What a nanobody needs to hold an acidic, aromatic edge of an HNH domain-containing protein

The most distinctive residue of this site is a tryptophan, the only one in the target, in a loop near the end of the chain. Around it lie two phenylalanines, a tyrosine and many acidic side chains, so the surface offers both flat greasy patches and negative charge. The target is an HNH domain-containing protein from a Bacteroidota bacterium, and the binder is a nanobody. Every structure and every effect on binding here is computed from models; none has been tested in the laboratory.

Target sequence: MKENDFLCPQCRGQLKPNNKIIFSVKTKDGSVGLMLLSPHLGEYSVVKHKSFKLIDGEHLEVYCPICHENLGDQHEHKDLAKVLMINGEDKEYEIVFSLIVGQKCTYKVLGEDVEPFGEDADEYFNFWGEAPAY
Starting nanobody sequence: QVQLQESGGGLVQPGGSLRLSCAASGSLSRSNLMGWYRQTPGNQRELVATISSGGTINYADSLKGRFTISRENAENTVYLQMNSLKPEDTAIYYCKYKTFSRYEPPIEYWGQGTQVTVSS

Structure prediction before any mutation:
């Protein structure tokens, strides 16, 4: 089975060196840690050190562990972040996901097309990008 | 504009089955989410199941195993198979169609609803 690659939009570093996507995370209270997430869109399991506490509903700061870019700055909506995904057919997608702990929504974007994932994708955000500048 | 036509509701005995369908027509979006919500008097509409144009399915946790959503993209029609029906499933079932686009805000469309009644 061909696997998807996940890249930082800024540095294009590989975020999935094995079977988990790795982010650096900072909580509202200033705690920092690593989060390992499923590479399967629509799965929301989280692996992290037990001492690193996440609070449902909290807005996280999520960073590329390689170049330290704030992935929330990669999307126009303040509660969403973006990474890139290259599928087994070498198509490059934007993967937009929630910065809110416990929200299960992910959006796979190719050009104008948006495919929603997760039980919260319908209820949660007015997702859209800004129109191209002219 | 999107128009939704629901069908398949009705009266059924406990333990019975019903299959709801919802056909979408009009100015359809390529990326969309279709699904079913239900509402009892005095309560908010609650999620039953959704299915995206790409085939991604989600169910309300309490309904997993009894209800199955499926979709025929060529006809822009979504189906809800409801098995092992209980009196608690009595509600108005609404079809929902939500657009998704990179450059435009999503638009939600709702059907008129179809009554499902599970009599004791």
């Amino acid at each position: 089975m061909k696997e998807n690659d996940f890249l930082c939009p800024q540095c294009r570093g590989q975020l999935k060196p094995n079977n988990k996507i790795i982010f650096s995370v900072k909580t509202k209270d200033g705690s920092v840690g690593l989060m390992l997430l499923s590479p399967h869109l629509g799965e929301y399991s989280v692996v992290k050190h037990k001492s690193f506490k996440l609070i449902d509903g909290e807005h996280l700061e999520v960073y590329c562990p390689i170049c330290h870019e704030n992935l929330g700055d990669q999307h126009e909506h303040k509660d969403l972040a973006k990474v890139l995904m290259i599928n087994g057919e070498d198509k490059e997608y934007e993967i937009v996901f929630s910065l809110i702990v416990g929200q299960k929504c992910t959006y796979k974007v190719l050009g104008e097309d948006v495919e929603p994932f997760g039980e919260d994708a319908d209820e949660y955000f007015n997702f859209w990008g800004e129109a191209p500048a002219y | 504009q999107v128009q939704l036509q629901e069908s398949g509701g009705g009266l059924v005995q406990p333990g019975g089955s019903l299959r709801l369908s919802c056909a979408a027509s009009g100015s359809l979006s390529r990326s969309n989410l279709m699904g079913w919500y239900r509402q009892t008097p005095g309560n908010q509409r609650e999620l039953v199941a959704t299915i995206s144009s790409g085939g991604t399915i989600n169910y309300a946790d309490s309904l997993k195993g009894r209800f199955t959503i499926s979709r025929e993209n060529a006809e822009n029609t979504v189906y809800l198979q409801m098995n092992s029906l209980k009196p608690e499933d009595t509600a108005i079932y609404y079809c929902k169609y939500k657009t998704f686009s990179r450059y435009e805000p999503p638009i939600e469309y709702w059907g008129q609803g179809t009554q499902v009644t599970v009599s004791s």

The tryptophan is Trp128. In the starting model, the binder's Pro105 and Pro106, in CDR3, pack on it. Elsewhere in CDR3, Phe100 sits among the target's Tyr107, Val114 and Pro116, while Lys96 and Lys98 face Asp122. CDR1 places Arg30 against Asp113, and CDR2 follows the strand at Glu115 to Phe117. Each variant below is compared with the incumbent, the best design so far.

Claim: the S31N/R102L variant is a better binder than the incumbent. Agree or disagree? Ser31, in CDR1, hydrogen-bonds to the backbone of the target's Val114 and packs on it. Arg102, in CDR3, pairs with Glu94, packs on Val109 and Glu112, shares a backbone hydrogen bond with Glu112, and lies near the like-charged Lys82.

Result: Disagree; it is predicted to bind far worse, and the starting design remains the incumbent. The model gives no trustworthy placement for either new residue. Leucine cannot replace arginine's charge and asparagine is bulkier than serine, but the pair hides which swap matters.

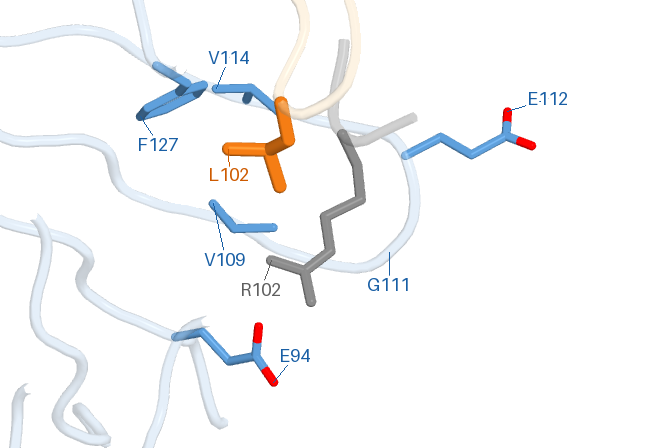
Close-up of R102L, with the old side chain in gray, the new one in orange and target residues, including Glu94, Val109 and Glu112, in blue. Dashes in these pictures mark polar contacts in a single prediction; the discussion ignores those that don't recur across predictions.

What does G54I do to binding? Gly54, in CDR2, has only a marginal contact with the target's Glu115.

Result: It weakens predicted binding severely, and the incumbent stays. The modelled interface is no longer reliable. A likely reason is size: isoleucine puts a bulky, greasy side chain where there was none, beside an acid.

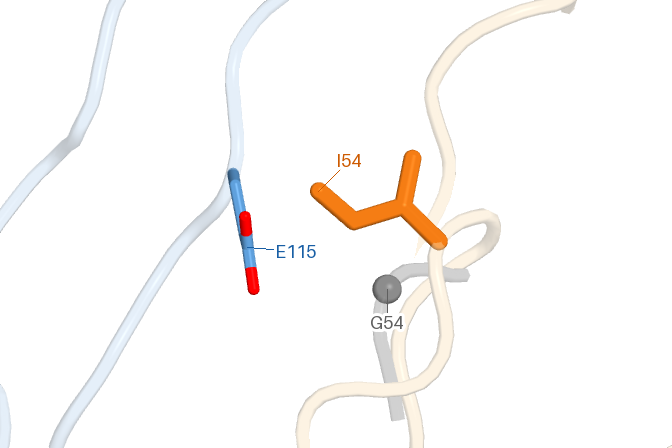
Close-up of G54I beside the target's Glu115.

For the Y103G variant, indicate the direction of any change in binding to the target. Tyr103, in CDR3, packs on the target's Glu112.

Result: Sharply downward in the predictions; the incumbent is kept. No dependable pose emerges. Glycine has no side chain to pack with and makes a loop more flexible, which probably costs both contact and shape.

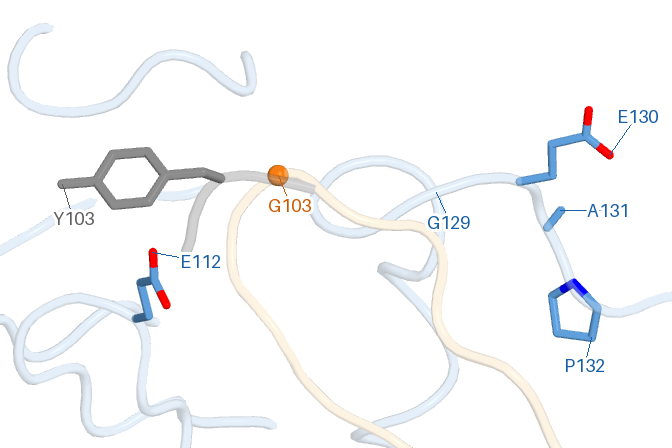
Close-up of Y103G, with target residues including Glu112 and Glu130.

Does N58Y/R102Y compromise recognition of the target? Asn58, in CDR2, hydrogen-bonds to the backbone of the target's Gly118 and packs on Gly118 and Glu119. Arg102 still has the contacts described earlier, including its salt bridge with Glu94.

Result: No, predicted recognition improves, and this variant becomes the incumbent. Tyr102 keeps Val109, Glu112 and the shared backbone bond, adds packing on Phe127, and gains a hydrogen bond from its own backbone to Trp128. Tyr58 packs on Glu119 but gives up Gly118, and the binder's Leu33 loses Pro116. An aromatic ring plausibly suits the greasy ground around residue 102, though the swaps came together. Losing the Glu94 salt bridge is evidently tolerable here, so that loss alone need not explain the leucine result.

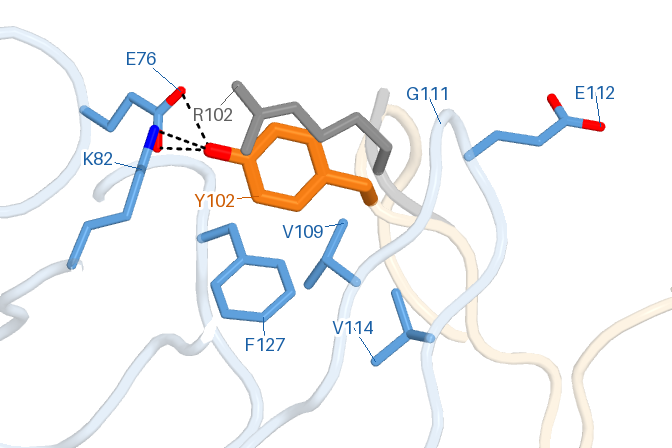
Close-up of R102Y, with target residues including Val109, Glu112 and Phe127.

Will the target be bound less tightly after P106A? In the incumbent, Pro106, in CDR3, packs on the target's Phe125 and Trp128.

Result: No, more tightly, by prediction, and P106A is carried forward. Ala106 gives up Trp128 but keeps Phe125 and gains a backbone-to-backbone hydrogen bond with it. Nearby, Lys98 now also reaches the backbone of Tyr124 and packs on Phe125, while Leu33 exchanges Asp122 for Pro116. The smaller, less rigid residue perhaps lets the loop settle closer.

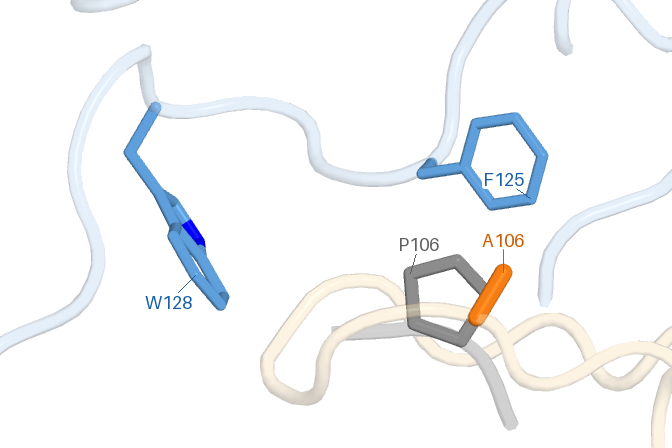
Close-up of P106A, with the target's Phe125 and Trp128.

Claim: the E108T variant is a better binder than the incumbent. Agree or disagree? Glu108, late in CDR3, lies near the target's Asp122, a like charge, yet also packs on Phe125.

Result: Disagree; it is predicted to bind worse, and the incumbent holds. Thr108 makes no lasting contact with the target, and Leu33 loses Pro116. Removing a repulsion might sound helpful, but the shorter side chain forfeits Phe125, which apparently counts for more.

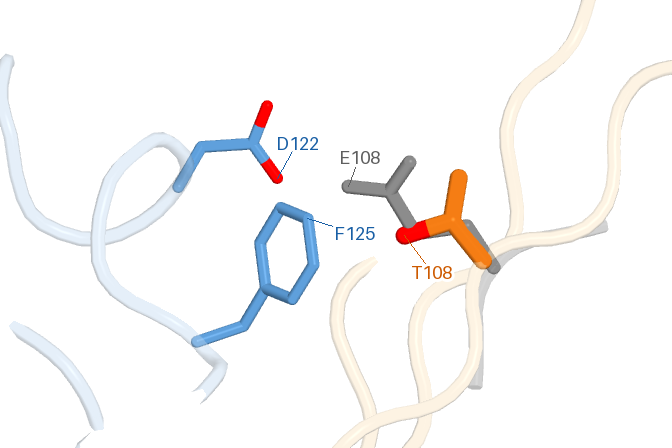
Close-up of E108T, with the target's Asp122 and Phe125.

What does S52R/F100Y do to binding? Ser52, in CDR2, hydrogen-bonds to the target's Glu115 and packs on Pro116. Phe100, in CDR3, packs on Tyr107, Val114, Pro116 and Phe127.

Result: It weakens predicted binding greatly; the incumbent stays. Neither new residue is placed with any certainty. Arginine is far larger than serine, and tyrosine brings a polar hydroxyl into a mostly greasy cluster. Either could be to blame, and the pair cannot say which.

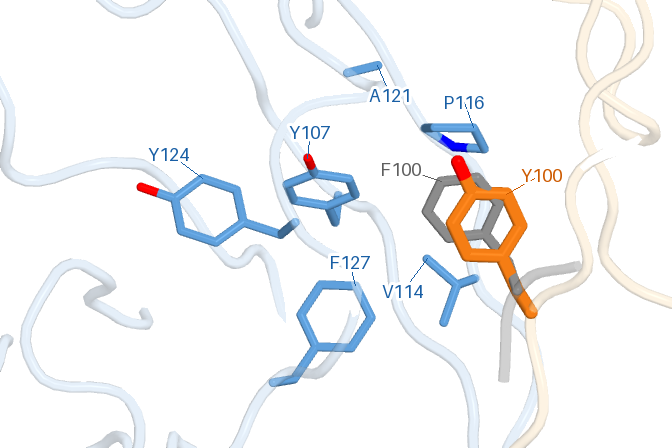
Close-up of F100Y, the variant laid onto the earlier design's pose, with target residues including Tyr107, Val114 and Pro116.

For the K98R variant, indicate the direction of any change in binding to the target. Lys98, in CDR3, hydrogen-bonds to the backbone of the target's Asp122 and Tyr124, forms a salt bridge with Asp122 and packs on Phe125.

Result: Upward: binding is predicted to improve, and K98R joins the incumbent. Arg98 keeps both backbone hydrogen bonds and Phe125, and now packs on Asp122, although the model no longer shows the salt bridge. Arginine's larger, flat charged group may suit this mixed acidic and aromatic spot, but the contacts only partly account for the gain.

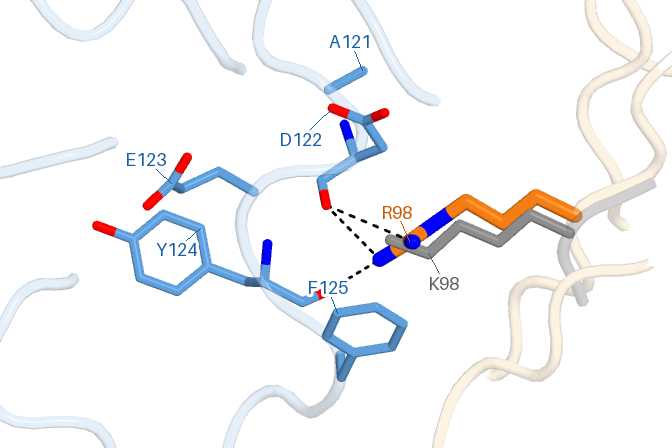
Close-up of K98R, with target residues including Asp122, Tyr124 and Phe125.

Does R30F compromise recognition of the target? Arg30, in CDR1, forms a salt bridge with the target's Asp113.

Result: Yes, recognition is badly compromised in the predictions, and the incumbent is retained. Phe30 finds no steady partner, the whole pose shifts, and Glu108 loses Phe125. Phenylalanine carries no charge to answer Asp113, which is the probable cause.

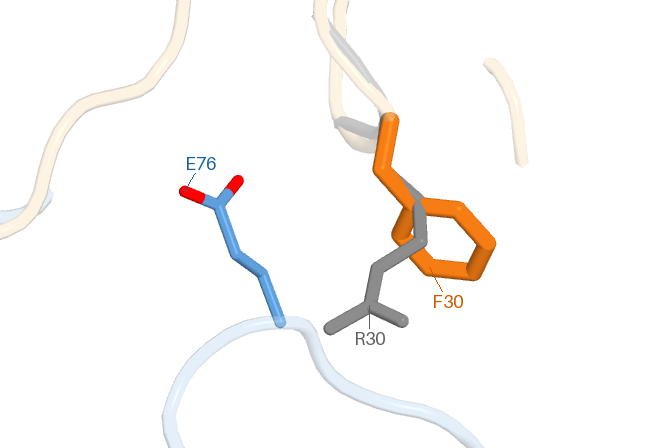
Close-up of R30F, the old binder laid onto the new pose, with the target's Glu76.

Will the target be bound less tightly after G55R? Gly55, in CDR2, just grazes the target's Glu115.

Result: Yes, far less tightly, by prediction; the incumbent stands. The modelled pose cannot be trusted. Opposite charge near Glu115 might look attractive, but arginine's bulk in place of a bare glycine probably disturbs the close fit.

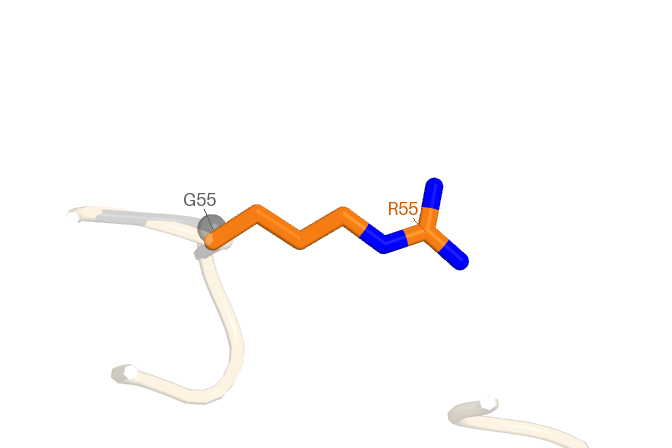
Close-up of G55R, the variant laid onto the earlier design's pose, with no target residue close enough to be drawn.

Claim: the L33V/A106S variant is a better binder than the incumbent. Agree or disagree? Leu33, in CDR1, packs on the target's Pro116. Ala106 packs on Phe125 and shares a backbone hydrogen bond with it.

Result: Disagree; it is predicted to bind far worse, so neither swap is kept. Val33 still packs on Pro116 and Ser106 on Phe125, but the backbone bond at 106 disappears and Ser52 loses Pro116. These losses fit the direction, though not obviously its size, and the swaps cannot be separated.

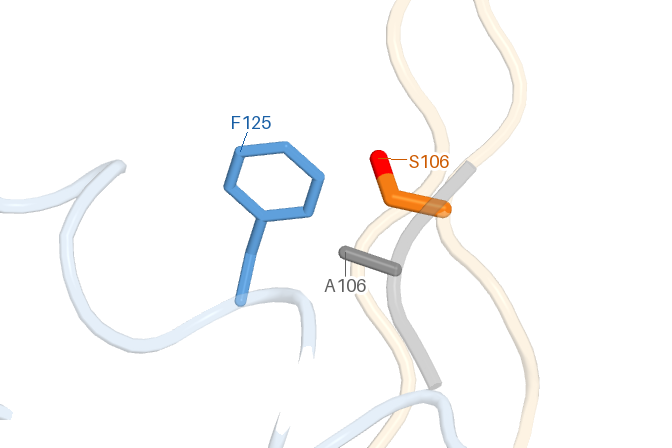
Close-up of A106S, with the target's Phe125.

What does S101T do to binding? Ser101, in CDR3, lies at the margin of contact with the target's Glu112, Val114 and Phe127.

Result: It weakens predicted binding, and the incumbent remains. Thr101 has the same faint contacts, but Arg98 no longer packs on Phe125. Threonine's extra methyl group may nudge the loop; the contacts offer no firmer explanation.

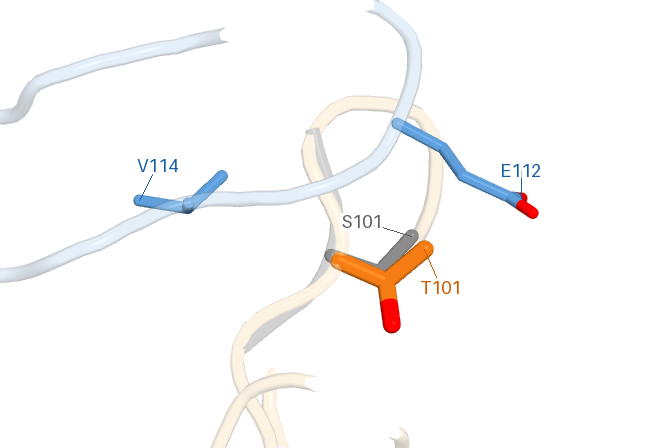
Close-up of S101T, with the target's Glu112 and Val114.

For the Y58M/A106P variant, indicate the direction of any change in binding to the target. Tyr58, in CDR2, now hydrogen-bonds to the target's Glu119 as well as packing on it. Ala106 has the Phe125 contacts already described.

Result: Steeply downward in the predictions; the incumbent is unchanged. The model settles on no convincing pose. Methionine cannot reproduce tyrosine's hydroxyl, and proline restores the residue that alanine improved upon, so both swaps are suspects.

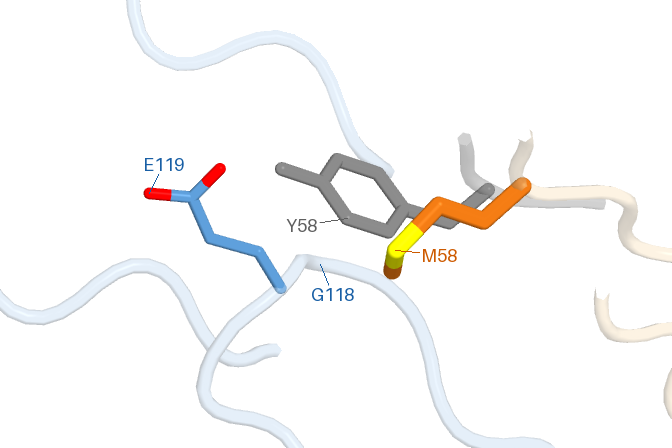
Close-up of Y58M, with the target's Gly118 and Glu119.

Does R98D compromise recognition of the target? Arg98 hydrogen-bonds to the backbone of the target's Asp122 and Tyr124 and packs on Asp122 and Phe125.

Result: Yes, predicted recognition is severely compromised, and Arg98 stays. No reliable interface is modelled. Aspartate reverses the charge beside Asp122 and Glu123, so repulsion is the likely culprit.

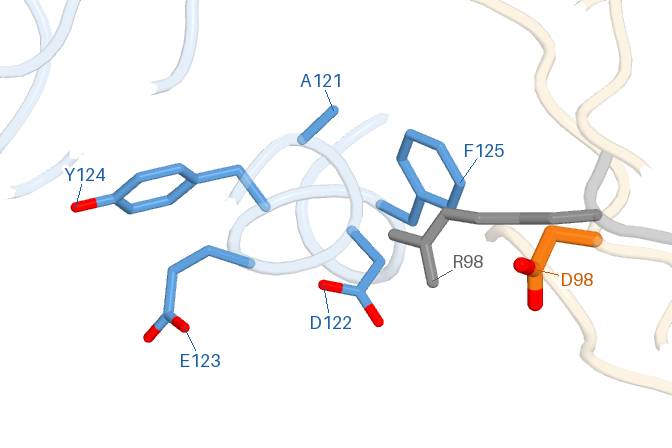
Close-up of R98D, with target residues including Asp122, Glu123 and Phe125.

Will the target be bound less tightly after Y58G? Tyr58 packs on the target's Glu119 and hydrogen-bonds to it.

Result: Yes, much less tightly, by prediction, and the incumbent keeps Tyr58. The pose again becomes uncertain. Glycine can supply neither the ring nor the hydroxyl, and this time the swap stands alone, so the predicted loss belongs to position 58.

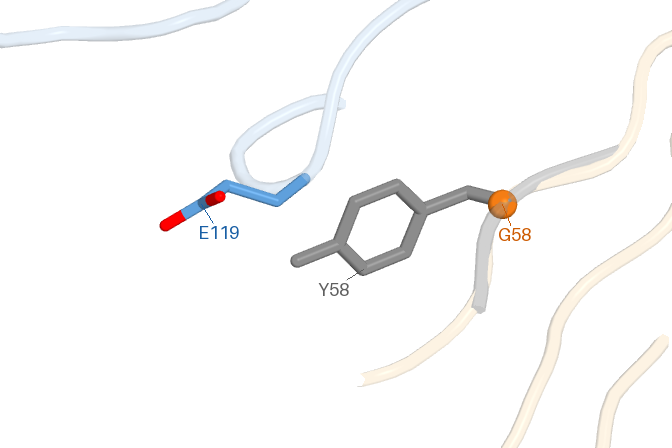
Close-up of Y58G, the variant laid onto the earlier design's pose, with the target's Glu119.

Claim: the N32Y/I107L variant is a better binder than the incumbent. Agree or disagree? Asn32, in CDR1, and Ile107, in CDR3, have no steady contact with the target.

Result: Disagree; it is predicted to be about equal, and the incumbent is kept. Tyr32 and Leu107 also make no steady contact. Arg30 gains a salt bridge with Glu112, but without a clear predicted benefit. Swaps away from the contact surface plausibly matter little.

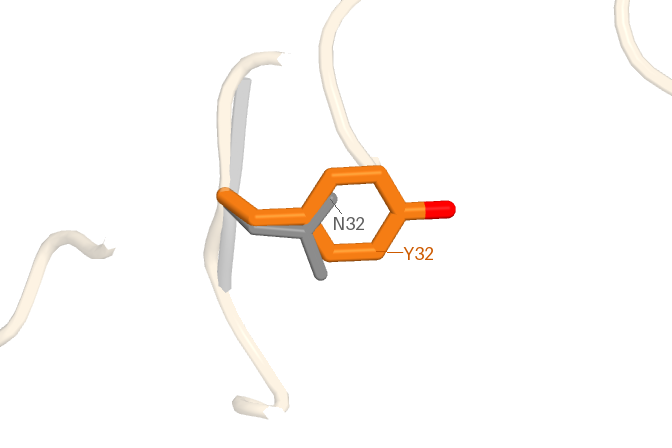
Close-up of N32Y, with no target residue close enough to be drawn.

The best design overall is therefore the incumbent carrying N58Y, R102Y, P106A and K98R, predicted to bind far better than the starting nanobody.

Final nanobody sequence: QVQLQESGGGLVQPGGSLRLSCAASGSLSRSNLMGWYRQTPGNQRELVATISSGGTIYYADSLKGRFTISRENAENTVYLQMNSLKPEDTAIYYCKYRTFSYYEPAIEYWGQGTQVTVSS

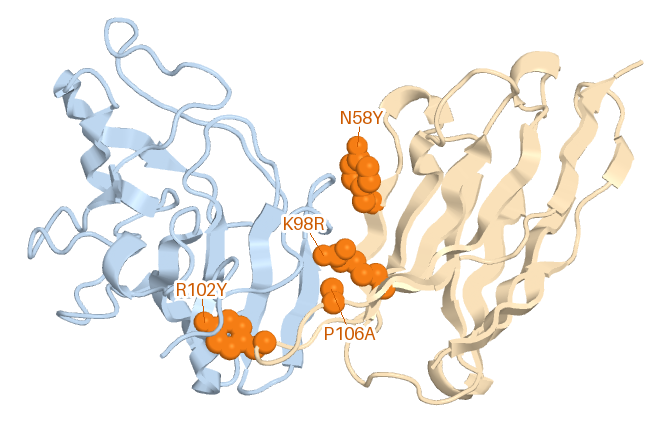
The whole final complex, with the target in pale blue, the binder in pale orange and the side chains that differ from the start as orange spheres.

What does this target want from a binder? The predictions favor positive charge where the target is acidic: arginine at 30 facing Asp113, and arginine rather than lysine at 98 near Asp122, where aspartate fares very badly. They favor tyrosine at 58, where glycine alone is costly, and at 103. Tyrosine at 102 looks better than arginine, though it arrived together with N58Y. At 106, small alanine beats proline; serine did poorly only alongside L33V. Glu108 is worth keeping for its packing on Phe125, despite Asp122 nearby.

Positions 54 and 55 favor glycine over the one bulky residue tried at each, and 101 favors serine over threonine. Ser31, Leu33, Ser52 and Phe100 all touch the target in the final model, but were changed only in pairs, so keeping them is prudent rather than proven. Positions 32 and 107 seem more permissive. Above all, the predictions advise against adding bulk beside Glu115, negative charge beside Asp122, or a swap that strips away an aromatic contact.